# Mutating a nanobody against HigA

The target is the killer suppression protein HigA from Hyphomicrobiales, possibly a single domain of it, and the binder is a 122-residue nanobody.

Target sequence: MELAFETFELRSICERRRAATAAIGQAAARELEQRLADLVASDDVEMLSTLFPGEILDRTPTERSIRLQAGYDIIFCASHVKTPKLPCGATDWANVSRIRITGIEPVHG

Starting nanobody: QVQLVESGGGSVQPGGSLRLSCVVSGYTFDYNAMGWFRQVPGKGLEWVSGISGSTGSTYYADSVKGRFTISQDNAKNTVYLQMNSLKPEDTAMYYCAAGVIPSRNIEAYQYWGKGTQVTVSS

Computed backbone of the complex, before any changes:
Amino acid sequence: MELAFETFELRSICERRRAATAAIGQAAARELEQRLADLVASDDVEMLSTLFPGEILDRTPTERSIRLQAGYDIIFCASHVKTPKLPCGATDWANVSRIRITGIEPVHG
Amino acid sequence: QVQLVESGGGSVQPGGSLRLSCVVSGYTFDYNAMGWFRQVPGKGLEWVSGISGSTGSTYYADSVKGRFTISQDNAKNTVYLQMNSLKPEDTAMYYCAAGVIPSRNIEAYQYWGKGTQVTVSS
Repeated sequence: MELAFETFELRSICERRRAATAAIGQAAARELEQRLADLVASDDVEMLSTLFPGEILDRTPTERSIRLQAGYDIIFCASHVKTPKLPCGATDWANVSRIRITGIEPVHG
Repeated sequence: QVQLVESGGGSVQPGGSLRLSCVVSGYTFDYNAMGWFRQVPGKGLEWVSGISGSTGSTYYADSVKGRFTISQDNAKNTVYLQMNSLKPEDTAMYYCAAGVIPSRNIEAYQYWGKGTQVTVSS
């Protein structure tokens, strides 16, 4: 799949090991690096759900997250010019091949 | 040139309430998250709460969940921490911090206030 990032700063955290480690710690930074590589290697988001059972979570009709074991959620949405949609208006994730990372947030409050 | 200034600390009895404020001035955020940390003398910094500026999602340490509420007023560039049902163990210097994501890790925050003291005692 193709990855985009909401901000330059999110891209820096996602693409640079030092920035990721400073932002979320070494364990979470390794998981982030591995999951982003898995995203790039996957054809669509439903393939991700098969590869990572229980780690891909619905947040809203248009957003999903990847849950890292080190206690962070990686939040994303579809990033198509014309977003694939189900009849109900929710994102049709089986036909999504472009996503945008919109945030990284802790799991526990 | 970003500055964070905390206020609203003070002394209260157990069960009391305080509201901390953190006013942010200077450059408008390339950093889109705020956090509260606290420190008891002789111990390290402890994460208390965080808020995402983009989503408005709020996060709390287990020790304060249900008692503390973080909120943000973008019109005033201010972040608040409402602290209810205060306990003696909440006594600490409280710091606000600004970073890219609402991380529990102190190293994720590039800007820090000087702190405001909260004392909870009989």

The site has a helical side, with target residues E9, I13, A22 and A23, and a strand side, with Y72 and I104 to P106, which leads into the tail ending at G109. The nanobody's CDR3 spans both, while CDR2 gathers around the target's E105. Numbering is sequential along each chain and follows no antibody scheme.

All structures and outcomes here come from a prediction model rather than from measurement, and real binding may differ. Each step mutates the best design so far and is compared with it.

## Step 1: I101->P/S103->I

In CDR3, I101 packs against target A23 and I104, while S103 hydrogen-bonds to target Y72 and the A23 backbone. When I101->P/S103->I is introduced, the predicted complex is weaker. The model finds no reliable pose. Proline restricts the backbone and isoleucine has no hydroxyl, so either could be responsible.

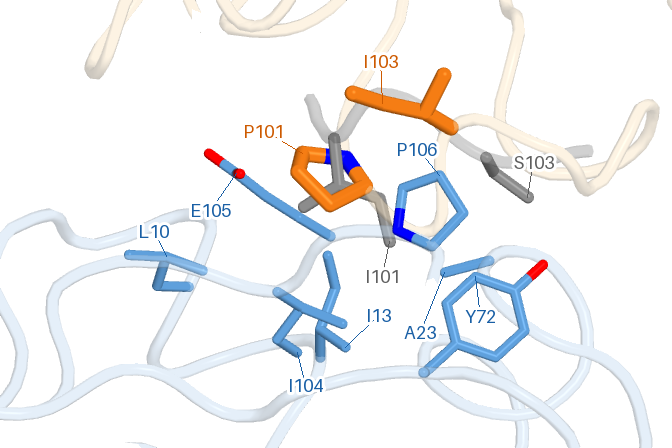
I101->P/S103->I on the earlier pose near target A23, Y72 and I104, with old side chains gray, new ones orange and target residues blue. The close-ups each come from a single predicted structure, whose polar contacts are dashed; a bond that most other predictions lack is treated as absent in the text.

## Step 2: Y59->R

Y59 in CDR2 hydrogen-bonds to target E105 and lies against E105, P106 and G109. The predicted interaction suffers with Y59->R, and the placement becomes uncertain. Arginine could pair with the glutamate, but in this background that apparently does not make up for losing the ring.

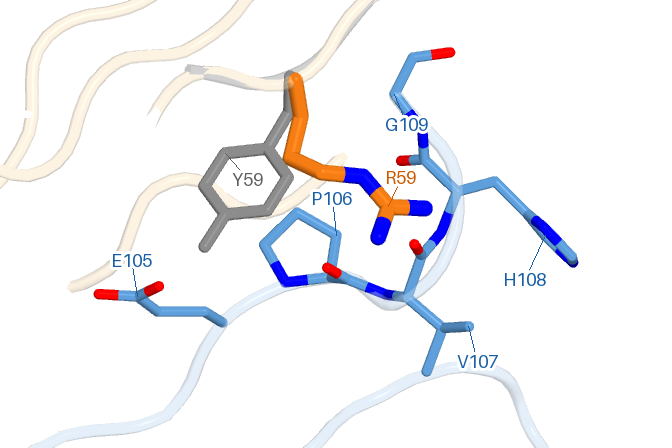
Y59->R on the earlier pose, beside target E105 through G109.

## Step 3: I101->L/N105->F

I101 touches target A23 and I104, and the binder's N105, also in CDR3, hydrogen-bonds to the target's A22 backbone. Judged against the best design so far, I101->L/N105->F diminishes predicted binding. No convincing complex emerges. Leucine branches differently and phenylalanine adds bulk, but their effects cannot be separated.

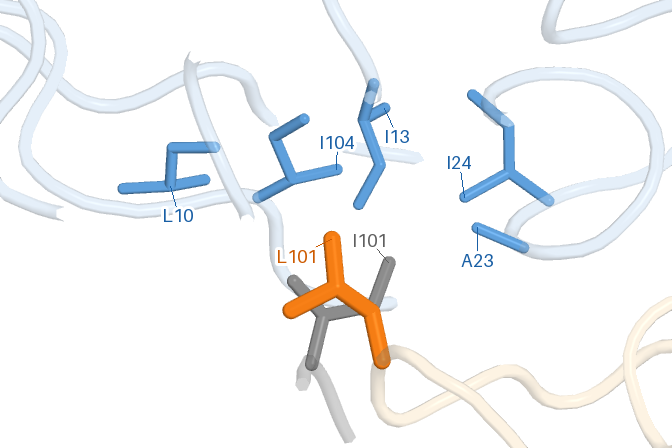
I101->L near target L10, I13, A23 and I104.

## Step 4: E107->D

E107 in CDR3 rests against target A22. Should E107->D be adopted, the target is expected to be held about equally tightly. Aspartate keeps both the contact and the charge, so the extra methylene seems to matter little. The starting design stays in place.

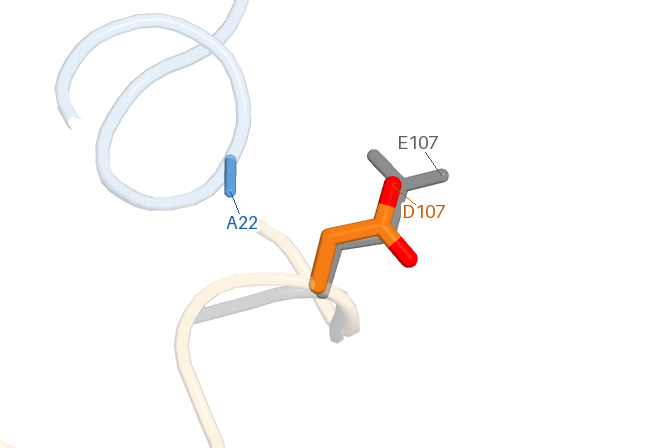
E107->D beside target A22.

## Step 5: F29->I/P102->L

F29 in CDR1 has no lasting contact with the target, whereas P102 in CDR3 sits on target E105 and P106. F29->I/P102->L leaves the nanobody a weaker binder in the prediction, without a dependable pose. Phenylalanine at this position often supports CDR1 from within, and replacing proline loosens CDR3, so the fault could lie in either loop.

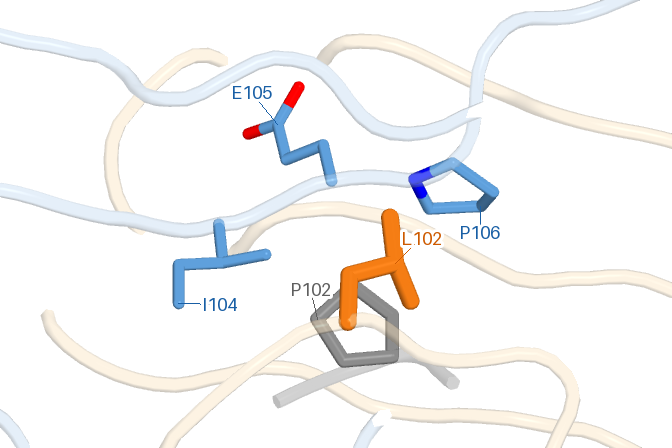
P102->L beside target I104, E105 and P106.

## Step 6: N105->L

The binder's N105 hydrogen-bonds to the backbone of target A22. With N105->L, predicted affinity is roughly retained. Leucine packs on target I24, and binder T55 settles against target E105, but binder R104 loses its hydrogen bonds to target A70, G71 and Y72. Gains and losses may cancel, and the mutation is not kept.

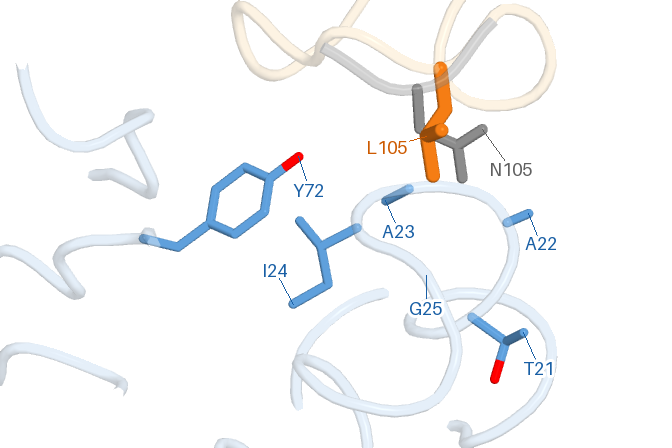
N105->L near target A22, A23 and I24.

## Step 7: I101->D

I101 lies against the nonpolar side chains of target A23 and I104. When I101->D is introduced, the modelled complex is weaker, and its arrangement is unresolved. A carboxylate here would probably shed water without finding a partner, which suggests that the position needs a hydrophobic residue.

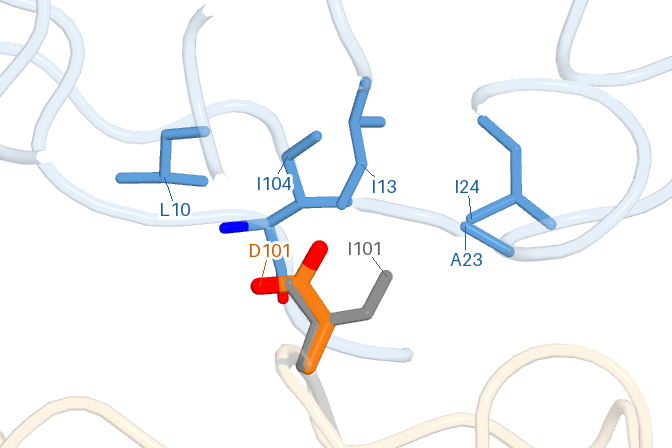
I101->D on the earlier pose, among target L10, I13, A23 and I104.

## Step 8: D30->S

D30 in CDR1 sits close to target E9, two negative charges side by side. The predicted interaction is essentially unaffected by D30->S. Serine only grazes E9, and removing the charge brings no clear gain, perhaps because water already screens the pair. D30 stays.

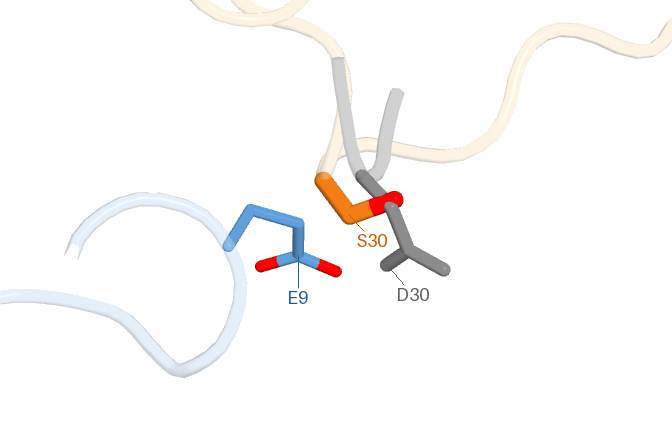
D30->S beside target E9.

## Step 9: T55->S

T55 in CDR2 hydrogen-bonds to target E105. Judged against the best design so far, T55->S confers improved predicted binding. Serine makes the same bond, so the contacts do not explain the gain, though losing the methyl may let the hydroxyl settle more easily. This variant becomes the best design so far.

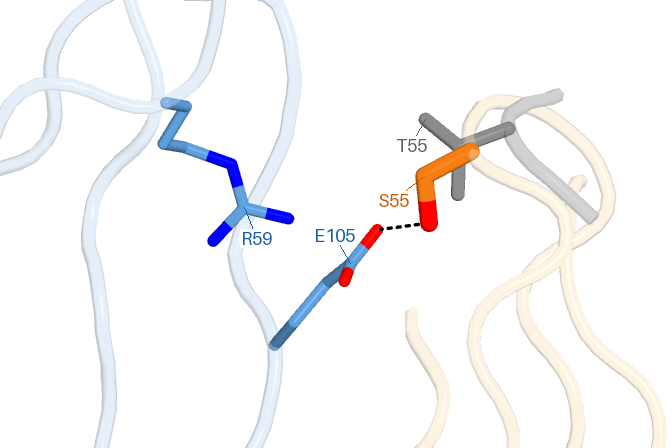
T55->S near the target's R59 and E105.

## Step 10: P102->L/E107->G

P102 packs on target E105 and P106, and E107 on target A22. Should P102->L/E107->G be adopted, the target is expected to be held far more tightly. Both mutations are carried forward.

L102 keeps the packing and adds a backbone-to-backbone hydrogen bond with target I104, plausibly because leucine has the amide hydrogen that proline lacks. G107 only brushes target A22 and A23. Elsewhere, binder I101 gains contact with target I13, and binder Y59 stops packing on target E105. The new backbone bond is an attractive explanation, but glycine may also help the loop settle. P102->L was part of the weaker pair in step 5, so its company evidently matters.

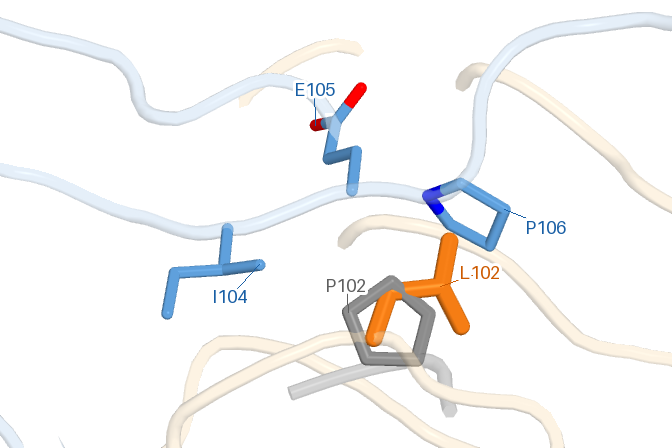
P102->L against target I104, E105 and P106.

## Step 11: F29->H/I101->L

F29 still makes no regular target contact, and I101 now packs on target I13 and I104. F29->H/I101->L leaves the nanobody a far weaker predicted binder, with no trustworthy pose. Histidine may disturb CDR1, or leucine may fit the hydrophobic patch poorly. Both positions have featured in earlier losses, but this pair cannot apportion the blame.

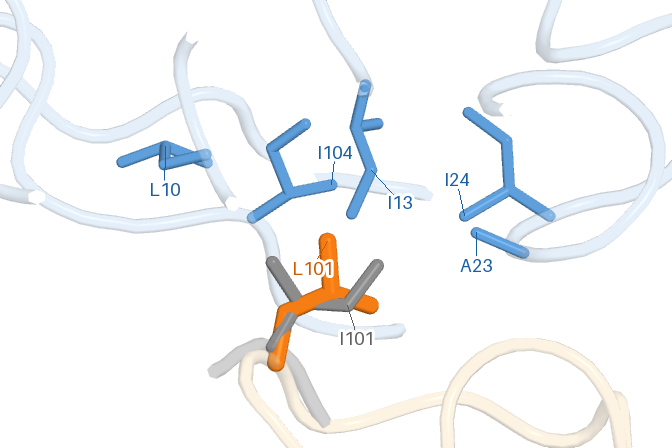
I101->L near target L10, I13, A23 and I104.

## Step 12: S55->T/R104->G

S55 hydrogen-bonds to target E105, while R104 in CDR3 now only skims target G71, Y72 and P106. With S55->T/R104->G, predicted affinity falls sharply, and the model cannot settle on a placement. Threonine reverses the gain of step 9, and glycine may add to the cost by making CDR3 too flexible.

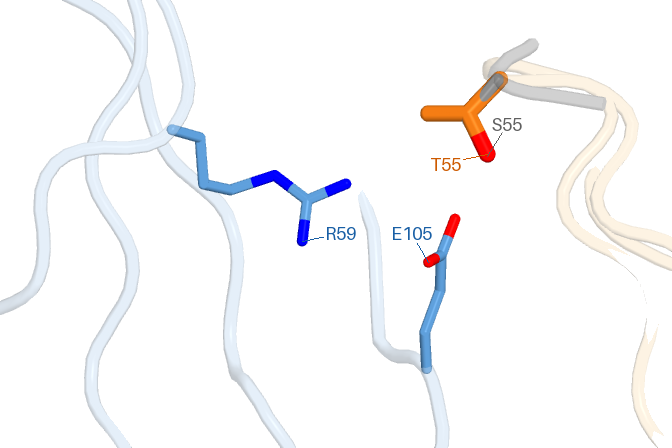
S55->T on the earlier pose, near the target's R59 and E105.

## Step 13: Y59->L/A108->F

Y59 now hydrogen-bonds to target E105 and H108 and packs on P106 and H108, while A108 in CDR3 rests on target A23. When Y59->L/A108->F is introduced, the predicted complex is much weaker and has no well-defined pose. Leucine cannot make the tyrosine's hydrogen bonds, and phenylalanine may be too large for the alanine's place.

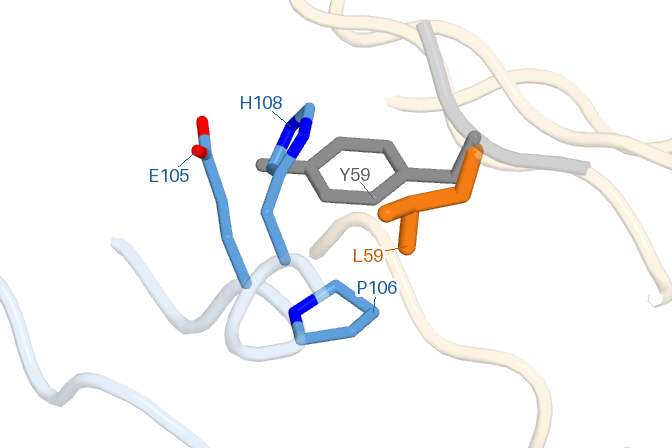
Y59->L on the earlier pose, beside target E105, P106 and H108.

## Step 14: S52->T/L102->F

S52 in CDR2 hydrogen-bonds to target E105, and L102 bonds to the target's I104 backbone while packing on E105 and P106. The predicted interaction suffers badly with S52->T/L102->F, and no reliable docking remains. Both replacements could in principle keep the hydrogen bonds, so added bulk at one or both positions is the likely problem.

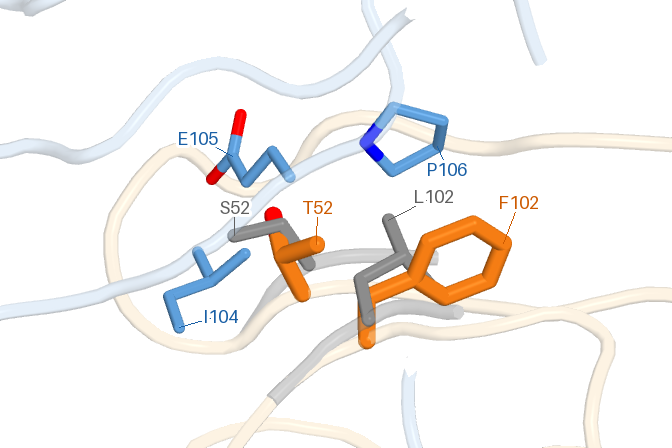
S52->T/L102->F near target I104, E105 and P106.

## Step 15: S103->T

S103 hydrogen-bonds to target Y72 and the A23 backbone, linking the two sides of the site. Judged against the best design so far, S103->T greatly diminishes predicted binding, leaving the pose in doubt. Threonine keeps the hydroxyl and adds only a methyl, so there is probably no room for a branch here. That would also fit the isoleucine in step 1.

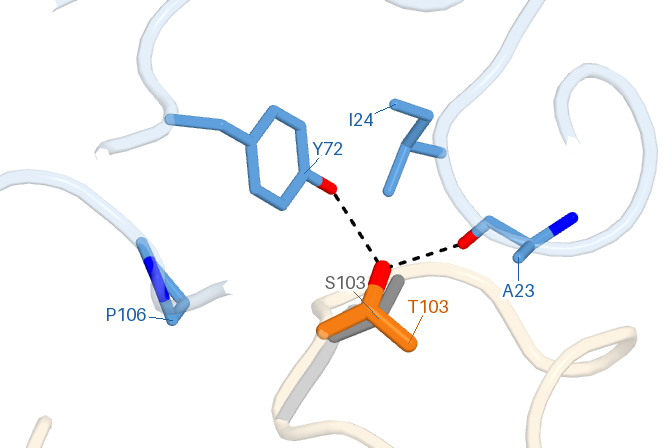
S103->T among target A23, I24, Y72 and P106.

## Step 16: Y59->R/N105->E

Y59 contacts target E105, P106 and H108, and the binder's N105 now packs on target A23 and I24. Should Y59->R/N105->E be adopted, the target is expected to be held more tightly. Both mutations are carried forward.

The binder's R59 forms a salt bridge with target E105, hydrogen-bonds to the P106 backbone and packs on P106 and G109. The binder's new E105 keeps the asparagine's packing. Binder S57 replaces S52 as a hydrogen-bond partner of target E105, and binder R104 packs on target P106. The salt bridge is a plausible source of the gain, yet Y59->R alone lost ground in step 2. Any benefit from arginine therefore seems to depend on the accompanying glutamate or the mutations kept since.

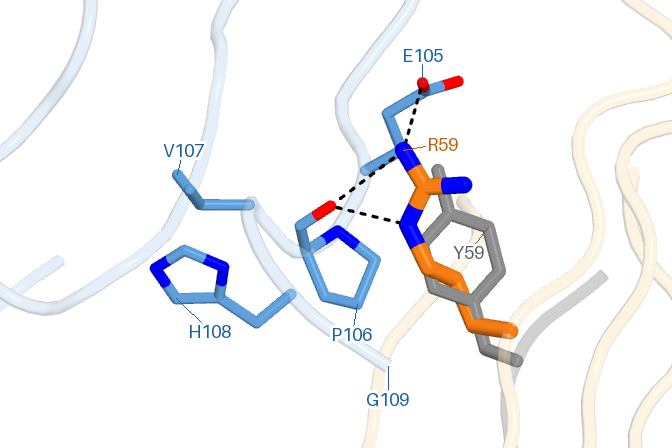
Y59->R beside target E105 through G109.

## Step 17: S103->I/R104->P

S103 still bonds to target A23 and Y72, and R104 lies on target P106. S103->I/R104->P leaves the nanobody a much weaker binder in the model, with no credible pose. Isoleucine removes the hydroxyl and adds a branch where even threonine was costly, which may be enough. Proline could also distort the loop.

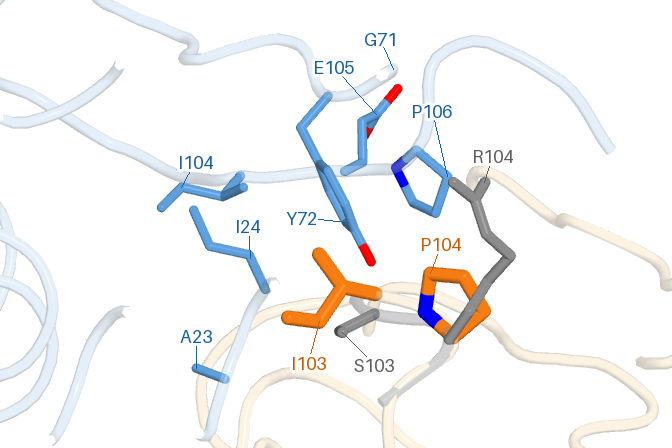
S103->I/R104->P on the earlier pose, near target A23, Y72 and P106.

## Step 18: R59->E

The binder's R59 pairs with target E105 and contacts P106 and G109. With R59->E, predicted affinity drops steeply, and the placement is no longer secure. The reversal removes the salt bridge and would put one carboxylate near another, so repulsion is a likely contributor.

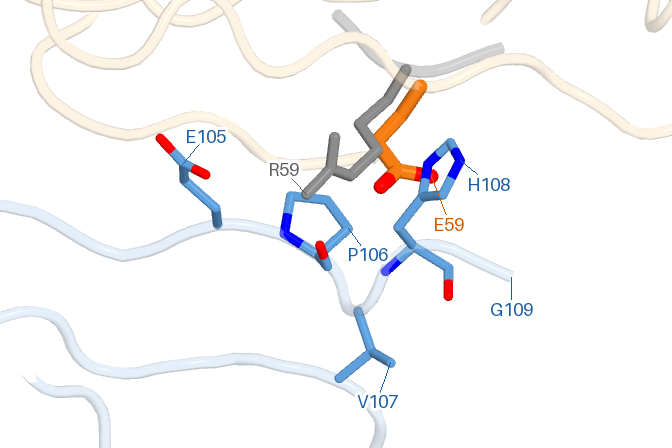
R59->E beside target E105 through G109.

## Step 19: G107->L/A108->G

G107 lightly touches target A22 and A23, and A108 packs on A23. When G107->L/A108->G is introduced, the predicted complex is weaker. The nanobody adopts a different pose, in which L107 has no consistent target contact and G108 just reaches target T50 and L51. Added bulk at 107 or the missing methyl at 108 may unseat this end of CDR3.

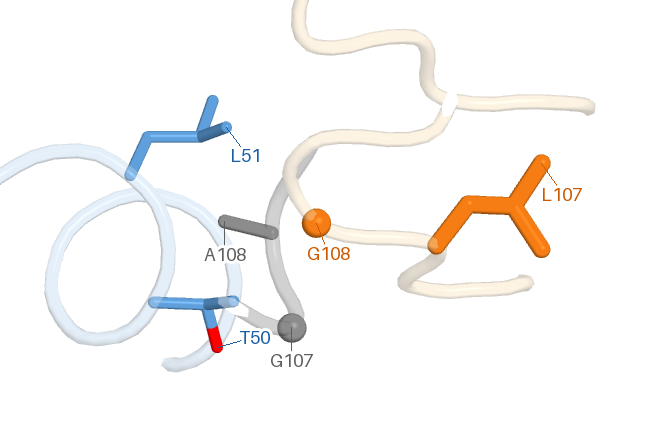
G107->L/A108->G near target T50 and L51, with the earlier binder laid onto the variant's pose.

## The final design and what the target wants

The best design overall comes from step 16 and carries T55->S/Y59->R/P102->L/N105->E/E107->G. It is predicted to bind far better than the starting nanobody, with a confidently modelled interface.

Final nanobody: QVQLVESGGGSVQPGGSLRLSCVVSGYTFDYNAMGWFRQVPGKGLEWVSGISGSSGSTRYADSVKGRFTISQDNAKNTVYLQMNSLKPEDTAMYYCAAGVILSREIGAYQYWGKGTQVTVSS

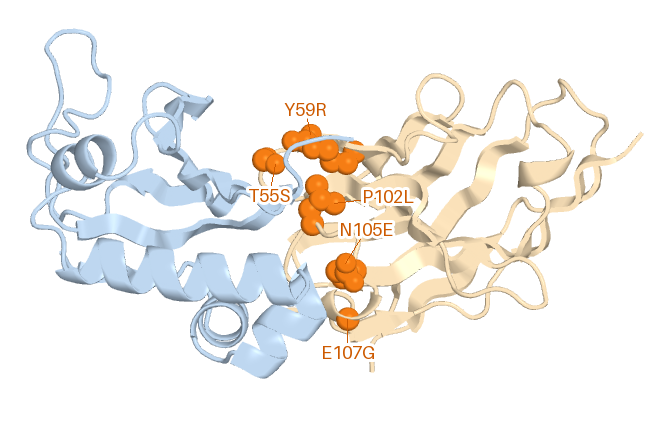
The whole final complex, with the target pale blue, the binder pale orange and side chains that differ from the start as orange spheres.

The predictions favor a CDR2 that surrounds target E105 with hydrogen-bond donors: serines at 55 and 57 and, in the final background, arginine at 59. Framework residues Y60 and K65 rest against target G109.

In CDR3, they favor hydrophobic residues at 100 and 101, together covering target L10, I13 and I104. Leucine at 102, introduced with glycine at 107, offers a backbone hydrogen bond to the target's strand and packs on E105 and P106. Position 103 appears to need serine's small, unbranched hydroxyl to bridge target A23 and Y72, with alanine at 108 lying against A23. Binder positions 30 and 105 look more forgiving.

The clearest things to avoid, according to the predictions, are a negative charge at binder position 59 or 101 and a branched side chain at 103. Replacing F29 or R104, or putting an aromatic ring at 102 or 108, also accompanies weaker predicted binding, although those mutations were only tried in pairs.